Q: The target is a nucleotidyltransferase domain-containing protein from Halobacteria, with this sequence: MRLSETNLRRLRDLCLEHYREEESNIRSIILYGGAAKNFVGDEHEPGDFDLNVFFSDQASISSTHGRPEIIGEYDDLEVEVMRNRVPDGMSVRQYVEAQDSKRWRRIREEPIVCIYPGIKRETWE

The starting binder is a nanobody: QVQLQESGGGLVQAGGSLRLSCAVSGIIFRIYTFYWYRQAPGKQRELVAIIGTEGRIAYADSAKGRFTISRDNTKNTVYLQMDNLKPEDTAVYYCNAQDDDGSYWGQGTQVTVSS

The predicted pose of the binder on its target:
Amino acid sequence: MRLSETNLRRLRDLCLEHYREEESNIRSIILYGGAAKNFVGDEHEPGDFDLNVFFSDQASISSTHGRPEIIGEYDDLEVEVMRNRVPDGMSVRQYVEAQDSKRWRRIREEPIVCIYPGIKRETWE
Amino acid sequence: QVQLQESGGGLVQAGGSLRLSCAVSGIIFRIYTFYWYRQAPGKQRELVAIIGTEGRIAYADSAKGRFTISRDNTKNTVYLQMDNLKPEDTAVYYCNAQDDDGSYWGQGTQVTVSS
């Protein structure tokens, strides 16, 4: 299966609906993991859809510490979200690059696709 | 039995300086990213600064130009140097370390800046 931009727009919409009360505070939605690899041309079959959602610090949500939030399913696969509050004056790139946990290093070393506000490869916002 | 112990808070006049310390035990210090957060009464806890294992640093706007985060891997200690303090900086300051499965928090140290 090869993911298309139509698939990415549906993932975006699922995520925006889930966070509809905070939509104005969403800075970007980033697809990573196997689905991102699949979209950019790798033949990986995704086992789930992994998203990082970056919020302004005006949002009333908390950053995820620990396991991702499961926000629903798409094509019978779970859609998992890590929430991130990014302070004013800090770019999403700065926020991500300052973090050196095993999870963040893996994410930075593999393909990513921004799917909100627009679809663009290899960018955080 | 991870322990993060903040110290160095107190009362200071506007324009003054304080240096916060966070002493860390029970983890392998050199492989963790550390954070300073603060929480003023009636507000959400907000991120102030991040320092990674290789010394990469990020600051919130409220801290830029006035606060400096640093770490000393030989003392297992994270620091926040706060200069040119303002009444708006009054808050409880928390040290935080994170891994993939969760986070560790200190108990906090009170910083009070009088005008």

Where do they meet?

A: The site combines a target helix carrying Gln94, Tyr95, Glu97 and Ala98 with loops bearing His65, Pro87 to Met90, and Gln99 to Ser101, followed by the basic Lys102, Arg103 and Arg105. The nanobody uses all three CDRs and part of its framework. Numbering runs sequentially along each chain, not by an antibody scheme. Every structure and binding outcome here is computed, not measured.

Q: Each round mutates the binder and compares it with the reference, the best design so far. Following Ile51 to Leu and Ala58 to Leu, how does it compare?

A: It is predicted to bind far worse. In CDR2, Ile51 only grazes the target's Ala98, while Ala58 rests against its Met90. The variant has no reliable placement on the target. Leucine may crowd position 58, but either mutation could be responsible.

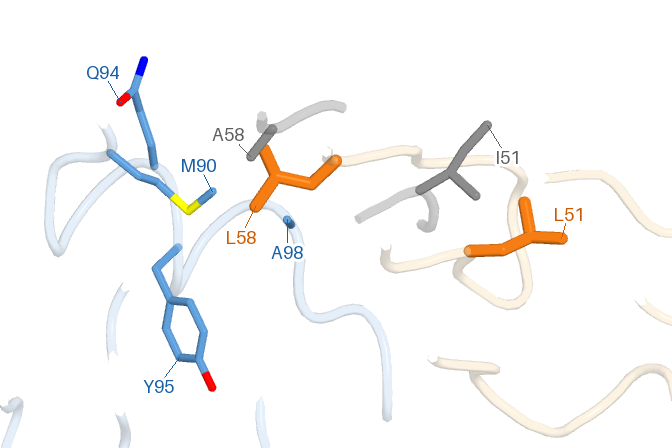
Ala58 to Leu and Ile51 to Leu, with old side chains in gray, new ones in orange, and the target's Met90, Gln94, Tyr95 and Ala98 in blue. Here and below, any dashes link polar atoms that lie close in one sampled model; a bond that most other predictions lack is treated as absent in the text.

Q: What would you expect Gly52 to Met with Gly102 to Asn to do to binding?

A: Probably weaken it greatly. Gly52 in CDR2 brushes the target's Ala98 and Asp100, and Gly102 in CDR3 brushes its His65 and Gly66. The variant's position is uncertain. Either new side chain might lack room or restrict a loop that relies on glycine's flexibility.

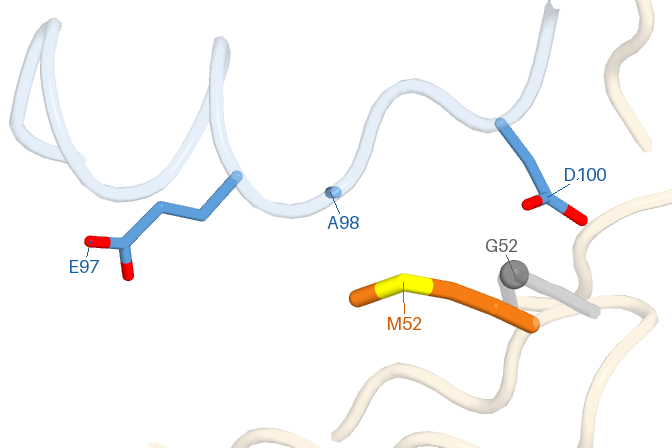
Gly52 to Met beside the target's Glu97, Ala98 and Asp100.

Q: True or false: the binder's Asp100 to Asn strengthens binding.

A: False; predicted binding gets much weaker. This CDR3 aspartate lies against the target's Lys102 and Arg103 and hydrogen-bonds with Arg103. Asparagine has nearly the same shape but yields no dependable complex, suggesting that negative charge matters beside these basic residues.

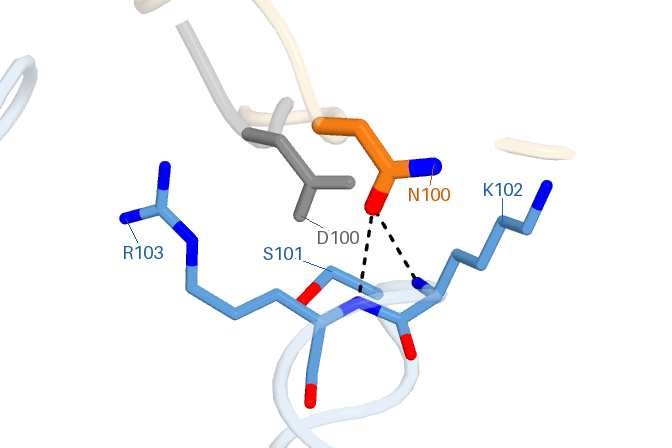
Asp100 to Asn beside the target's Ser101, Lys102 and Arg103.

Q: Does Gln98 to Val with Gly102 to Asp disrupt association?

A: Yes, modelled association is weaker. Gln98 in CDR3 hydrogen-bonds to the target's His65, which valine's side chain cannot do. Aspartate adds charge where glycine skims His65 and Gly66. The variant's placement is unresolved, and the two effects cannot be separated.

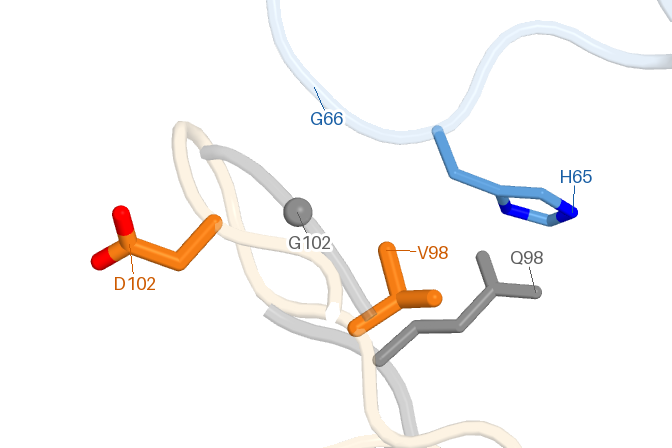
Gln98 to Val and Gly102 to Asp near the target's His65 and Gly66.

Q: Is the Asp100 to Tyr variant a tighter or a looser binder than the reference?

A: Looser, by prediction, though the drop is smaller than with asparagine. No trustworthy arrangement emerges. A neutral aromatic ring apparently cannot replace the carboxylate beside the target's Lys102 and Arg103.

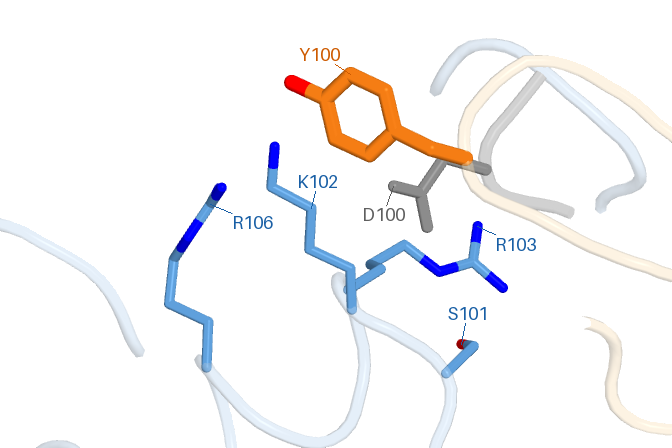
Asp100 to Tyr near the target's Ser101, Lys102, Arg103 and Arg106.

Q: Should I expect Ile57 to Met with Ala58 to Ser to boost binding?

A: No, expect a steep decline, with no clear binding position. Ile57 in CDR2 has only slight contact with the target's Ala98. Serine puts a hydroxyl where alanine meets the target's greasy Met90. Both replacements of Ala58 fare badly, but each comes with another mutation, so a preference for alanine is tentative.

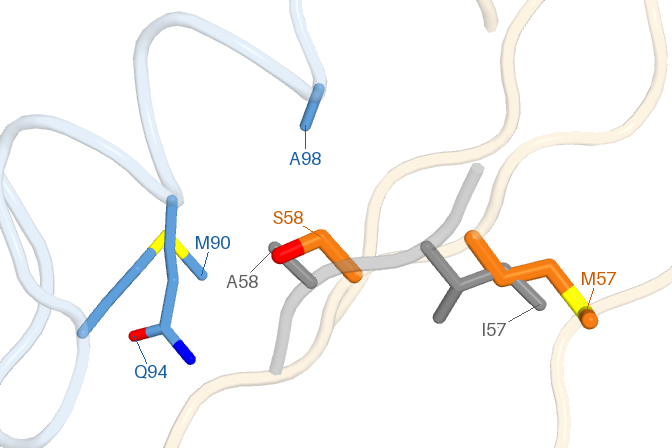
Ala58 to Ser and Ile57 to Met near the target's Met90, Gln94 and Ala98.

Q: Following Tyr35 to Thr, how does the binder compare?

A: It is predicted to bind far worse. Tyr35 in CDR1 both leans on and hydrogen-bonds to the target's Gln99. Threonine retains a hydroxyl but is probably too short to do either, and the complex becomes uncertain.

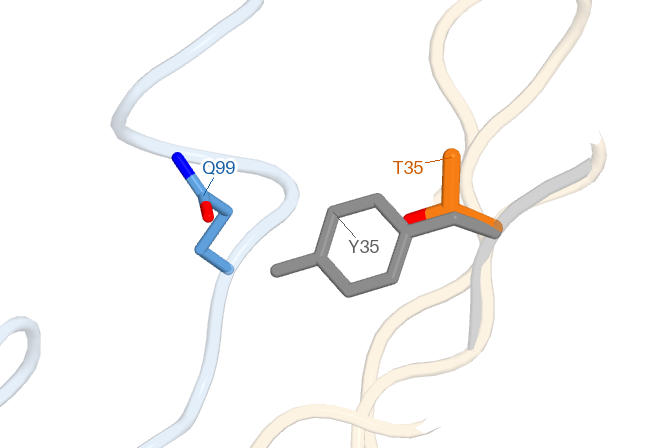
Tyr35 to Thr, laid onto the earlier design's pose, near the target's Gln99.

Q: What would you expect from Ile50 to Val with Asp100 to Leu?

A: Probably much weaker binding. Ile50 in CDR2 nestles against the target's Tyr95, Ala98 and Gln99, and valine offers less hydrophobic surface. Leucine removes the charge facing its Lys102 and Arg103. The variant has no settled placement, and the charge loss alone might account for that.

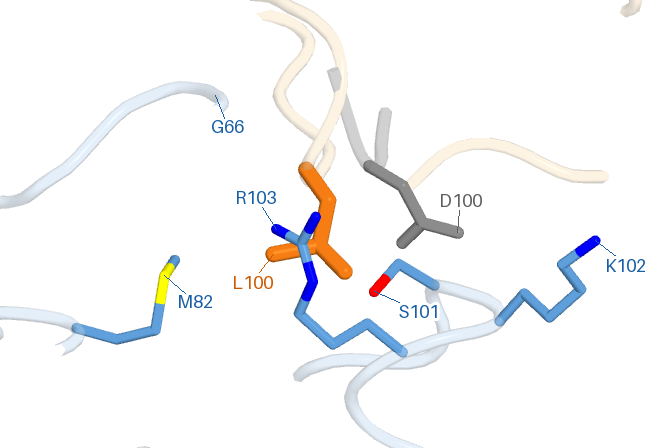
Asp100 to Leu, laid onto the earlier design's pose, near the target's Ser101, Lys102 and Arg103.

Q: True or false: Tyr35 to Arg strengthens binding.

A: False; computed binding gets far weaker, with no reliable fit. Arginine has reach and can donate hydrogen bonds, but it is flexible and charged. Taken with threonine, this suggests that the target's Gln99 suits a rigid ring tipped with a hydroxyl.

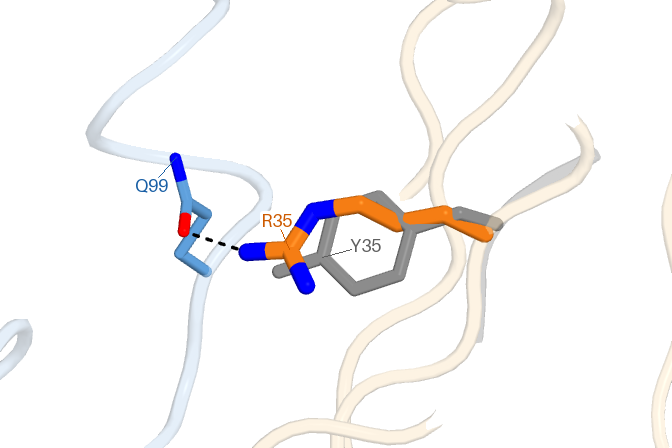
Tyr35 to Arg beside the target's Gln99.

Q: Does Thr33 to Ser with Thr53 to Ser disrupt association?

A: No, predicted association is greatly promoted, and this becomes the reference. In CDR1, Thr33 hydrogen-bonds to the backbone of the target's Asp100. Ser33 keeps that bond and also reaches that residue's side chain and the target's Ala98 backbone. In CDR2, Ser53 keeps threonine's hydrogen bonds to the same aspartate, loses the snug contact with it, and adds a bond to the target's Arg105.

Elsewhere, the binder's Leu47 gains contact with the target's Met90, and its Ala58 with the target's Gln94. Shedding methyl groups may let the hydroxyls settle better, though this round cannot divide the credit.

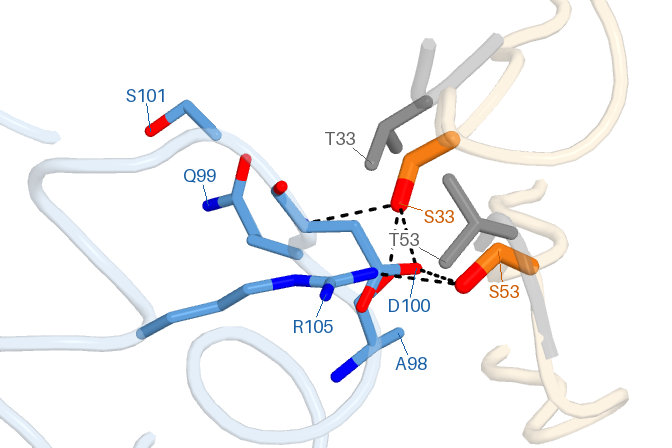
Thr33 to Ser and Thr53 to Ser near the target's Ala98, Gln99, Asp100 and Arg105.

Q: Against this reference, is the Gln98 to Val variant tighter or looser?

A: Much looser, in the prediction, and without a convincing placement. The binder's Gln98 now only grazes the target's His65, so contacts do not explain the size of the loss. Branched valine might alter the shape of CDR3.

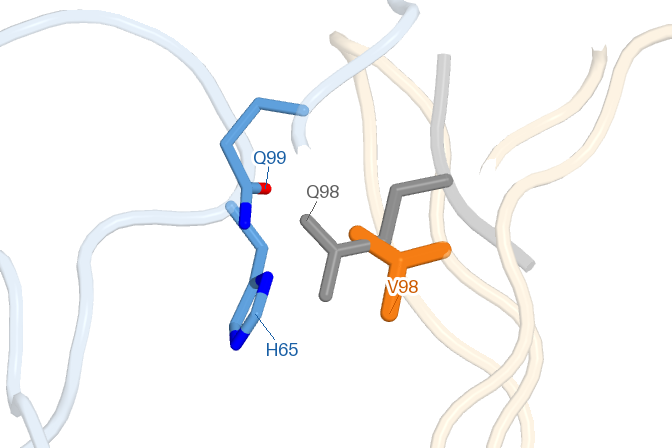
Gln98 to Val near the target's His65 and Gln99.

Q: Should I expect Tyr59 to Phe to boost binding?

A: No, expect a decline. With or without its hydroxyl, this CDR2 ring just skims the target's Gly89 and Met90. The binder's Ile50, however, loses a contact with Met90 that it has in the reference, so the effect may be indirect.

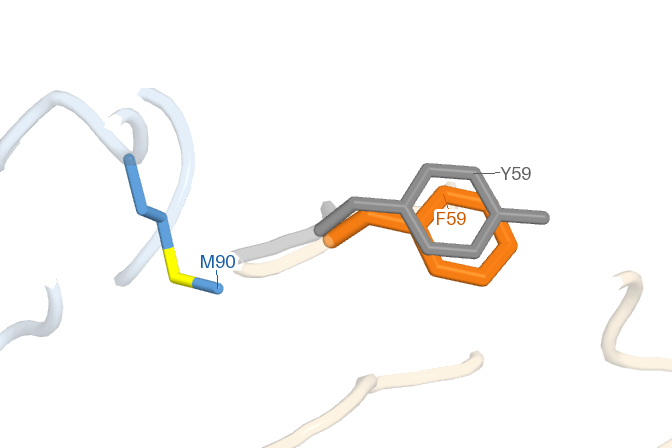
Tyr59 to Phe near the target's Met90.

Q: Following Gly52 to Ser, how does the binder compare?

A: It is predicted to bind better and becomes the reference. Where glycine merely brushes the target's Ala98 and Asp100, serine sits firmly against Ala98. The binder's Ser33 gains a backbone hydrogen bond and closer contact with that aspartate, although Ser53 loses its bond to the target's Arg105. There seems to be a small gap here that serine fills and the earlier methionine may overfill.

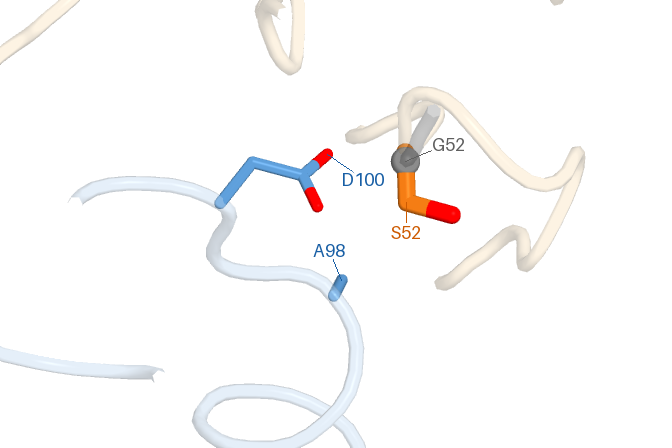
Gly52 to Ser beside the target's Ala98 and Asp100.

Q: What would you expect Arg56 to Pro with Asp100 to Ser to do?

A: Probably weaken binding sharply, leaving no credible complex. Arg56 in CDR2 lies along the target's Glu97, and proline removes its length and charge while constraining the backbone. The binder's Asp100 now hydrogen-bonds to the target's Ser101 as well as the Arg103 backbone, and serine again takes away its charge. Either loss could suffice.

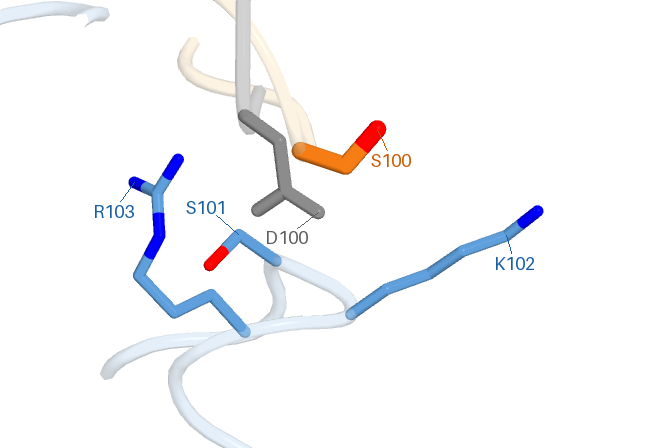
Asp100 to Ser, laid onto the earlier design's pose, near the target's Ser101, Lys102 and Arg103.

Q: True or false: Ser33 to Thr strengthens binding.

A: False; modelled binding gets far weaker. Of serine's hydrogen bonds to the target's Ala98 and Asp100, threonine keeps only the one to the Asp100 backbone. The binder's Leu47, Ser52 and Ala58 also lose their contacts with the target's Met90, Ala98 and Gln94, respectively. Gains at the target's His65, Arg85 and Gly89 do not compensate. This reversal isolates position 33, where an extra methyl group apparently prevents close seating.

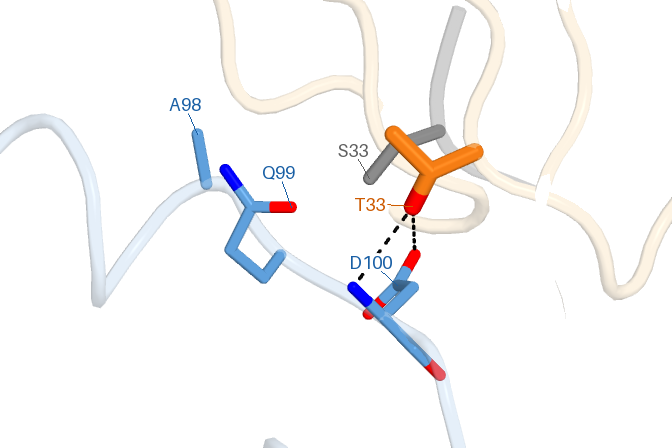
Ser33 to Thr beside the target's Ala98, Gln99 and Asp100.

Q: Does Ser53 to Arg with Asp100 to Asn disrupt association?

A: Yes, predicted association is severely disrupted, and the placement is uncertain. Ser53 hydrogen-bonds to the target's Asp100. Arginine could in principle pair with that acid, but it is bulky and would sit near the target's Arg105. Asparagine at binder position 100 is already costly on its own, so arginine's share is unknown.

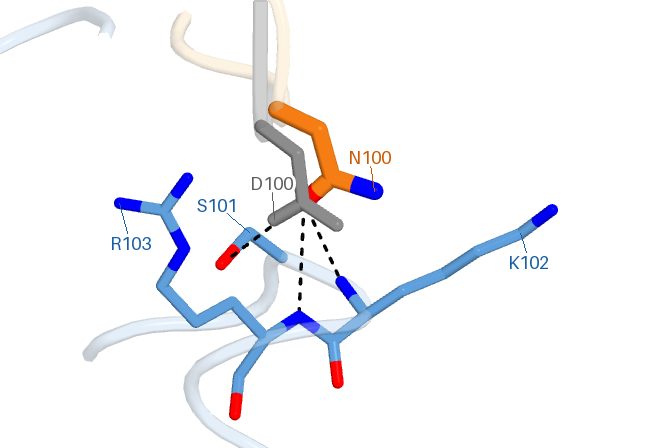
Asp100 to Asn near the target's Ser101, Lys102 and Arg103.

Q: Which design comes out best overall?

A: The one carrying Thr33 to Ser, Gly52 to Ser and Thr53 to Ser. It has a confidently modelled interface and is predicted to bind far better than the starting nanobody.

Its sequence is: QVQLQESGGGLVQAGGSLRLSCAVSGIIFRIYSFYWYRQAPGKQRELVAIISSEGRIAYADSAKGRFTISRDNTKNTVYLQMDNLKPEDTAVYYCNAQDDDGSYWGQGTQVTVSS

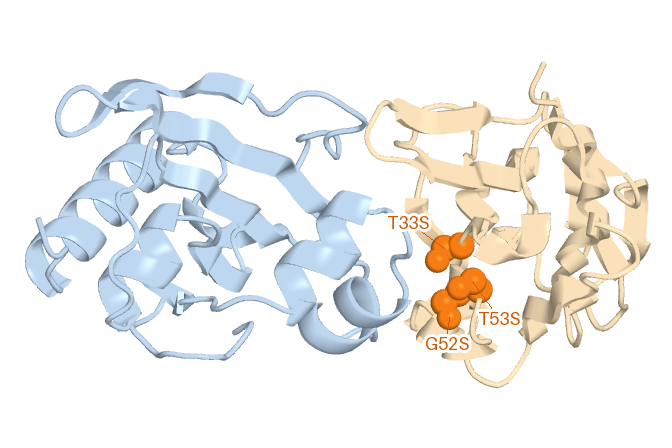
The whole final complex, with the target in pale blue, the binder in pale orange, and side chains that differ from the start as orange spheres.

Q: What does this target want from a binder?

A: The predictions favor small polar side chains against the target's Ala98 and Asp100, with serine at binder positions 33, 52 and 53. The evidence is direct for 33 and 52, while 53 changes only in combination. They also favor keeping Tyr35 against the target's Gln99, an aspartate at binder position 100 beside the target's Lys102 and Arg103, and the binder's Gln98 and Tyr59, whose roles are less clear.

The binder's Leu47, Ile50, Ala58 and Ala60 supply nonpolar contact across the target's Pro87, Met90 and Tyr95. Its Arg56 covers the target's Glu97, and its Asp61 and Lys64 hold the backbone of the target's Asp88 and Gly89. None of these is tested alone.

The predictions argue against threonine at binder position 33, a short or charged replacement for Tyr35, valine at 98 and a neutral residue at 100. More tentatively, they discourage bulky side chains at 52, 53 and 58.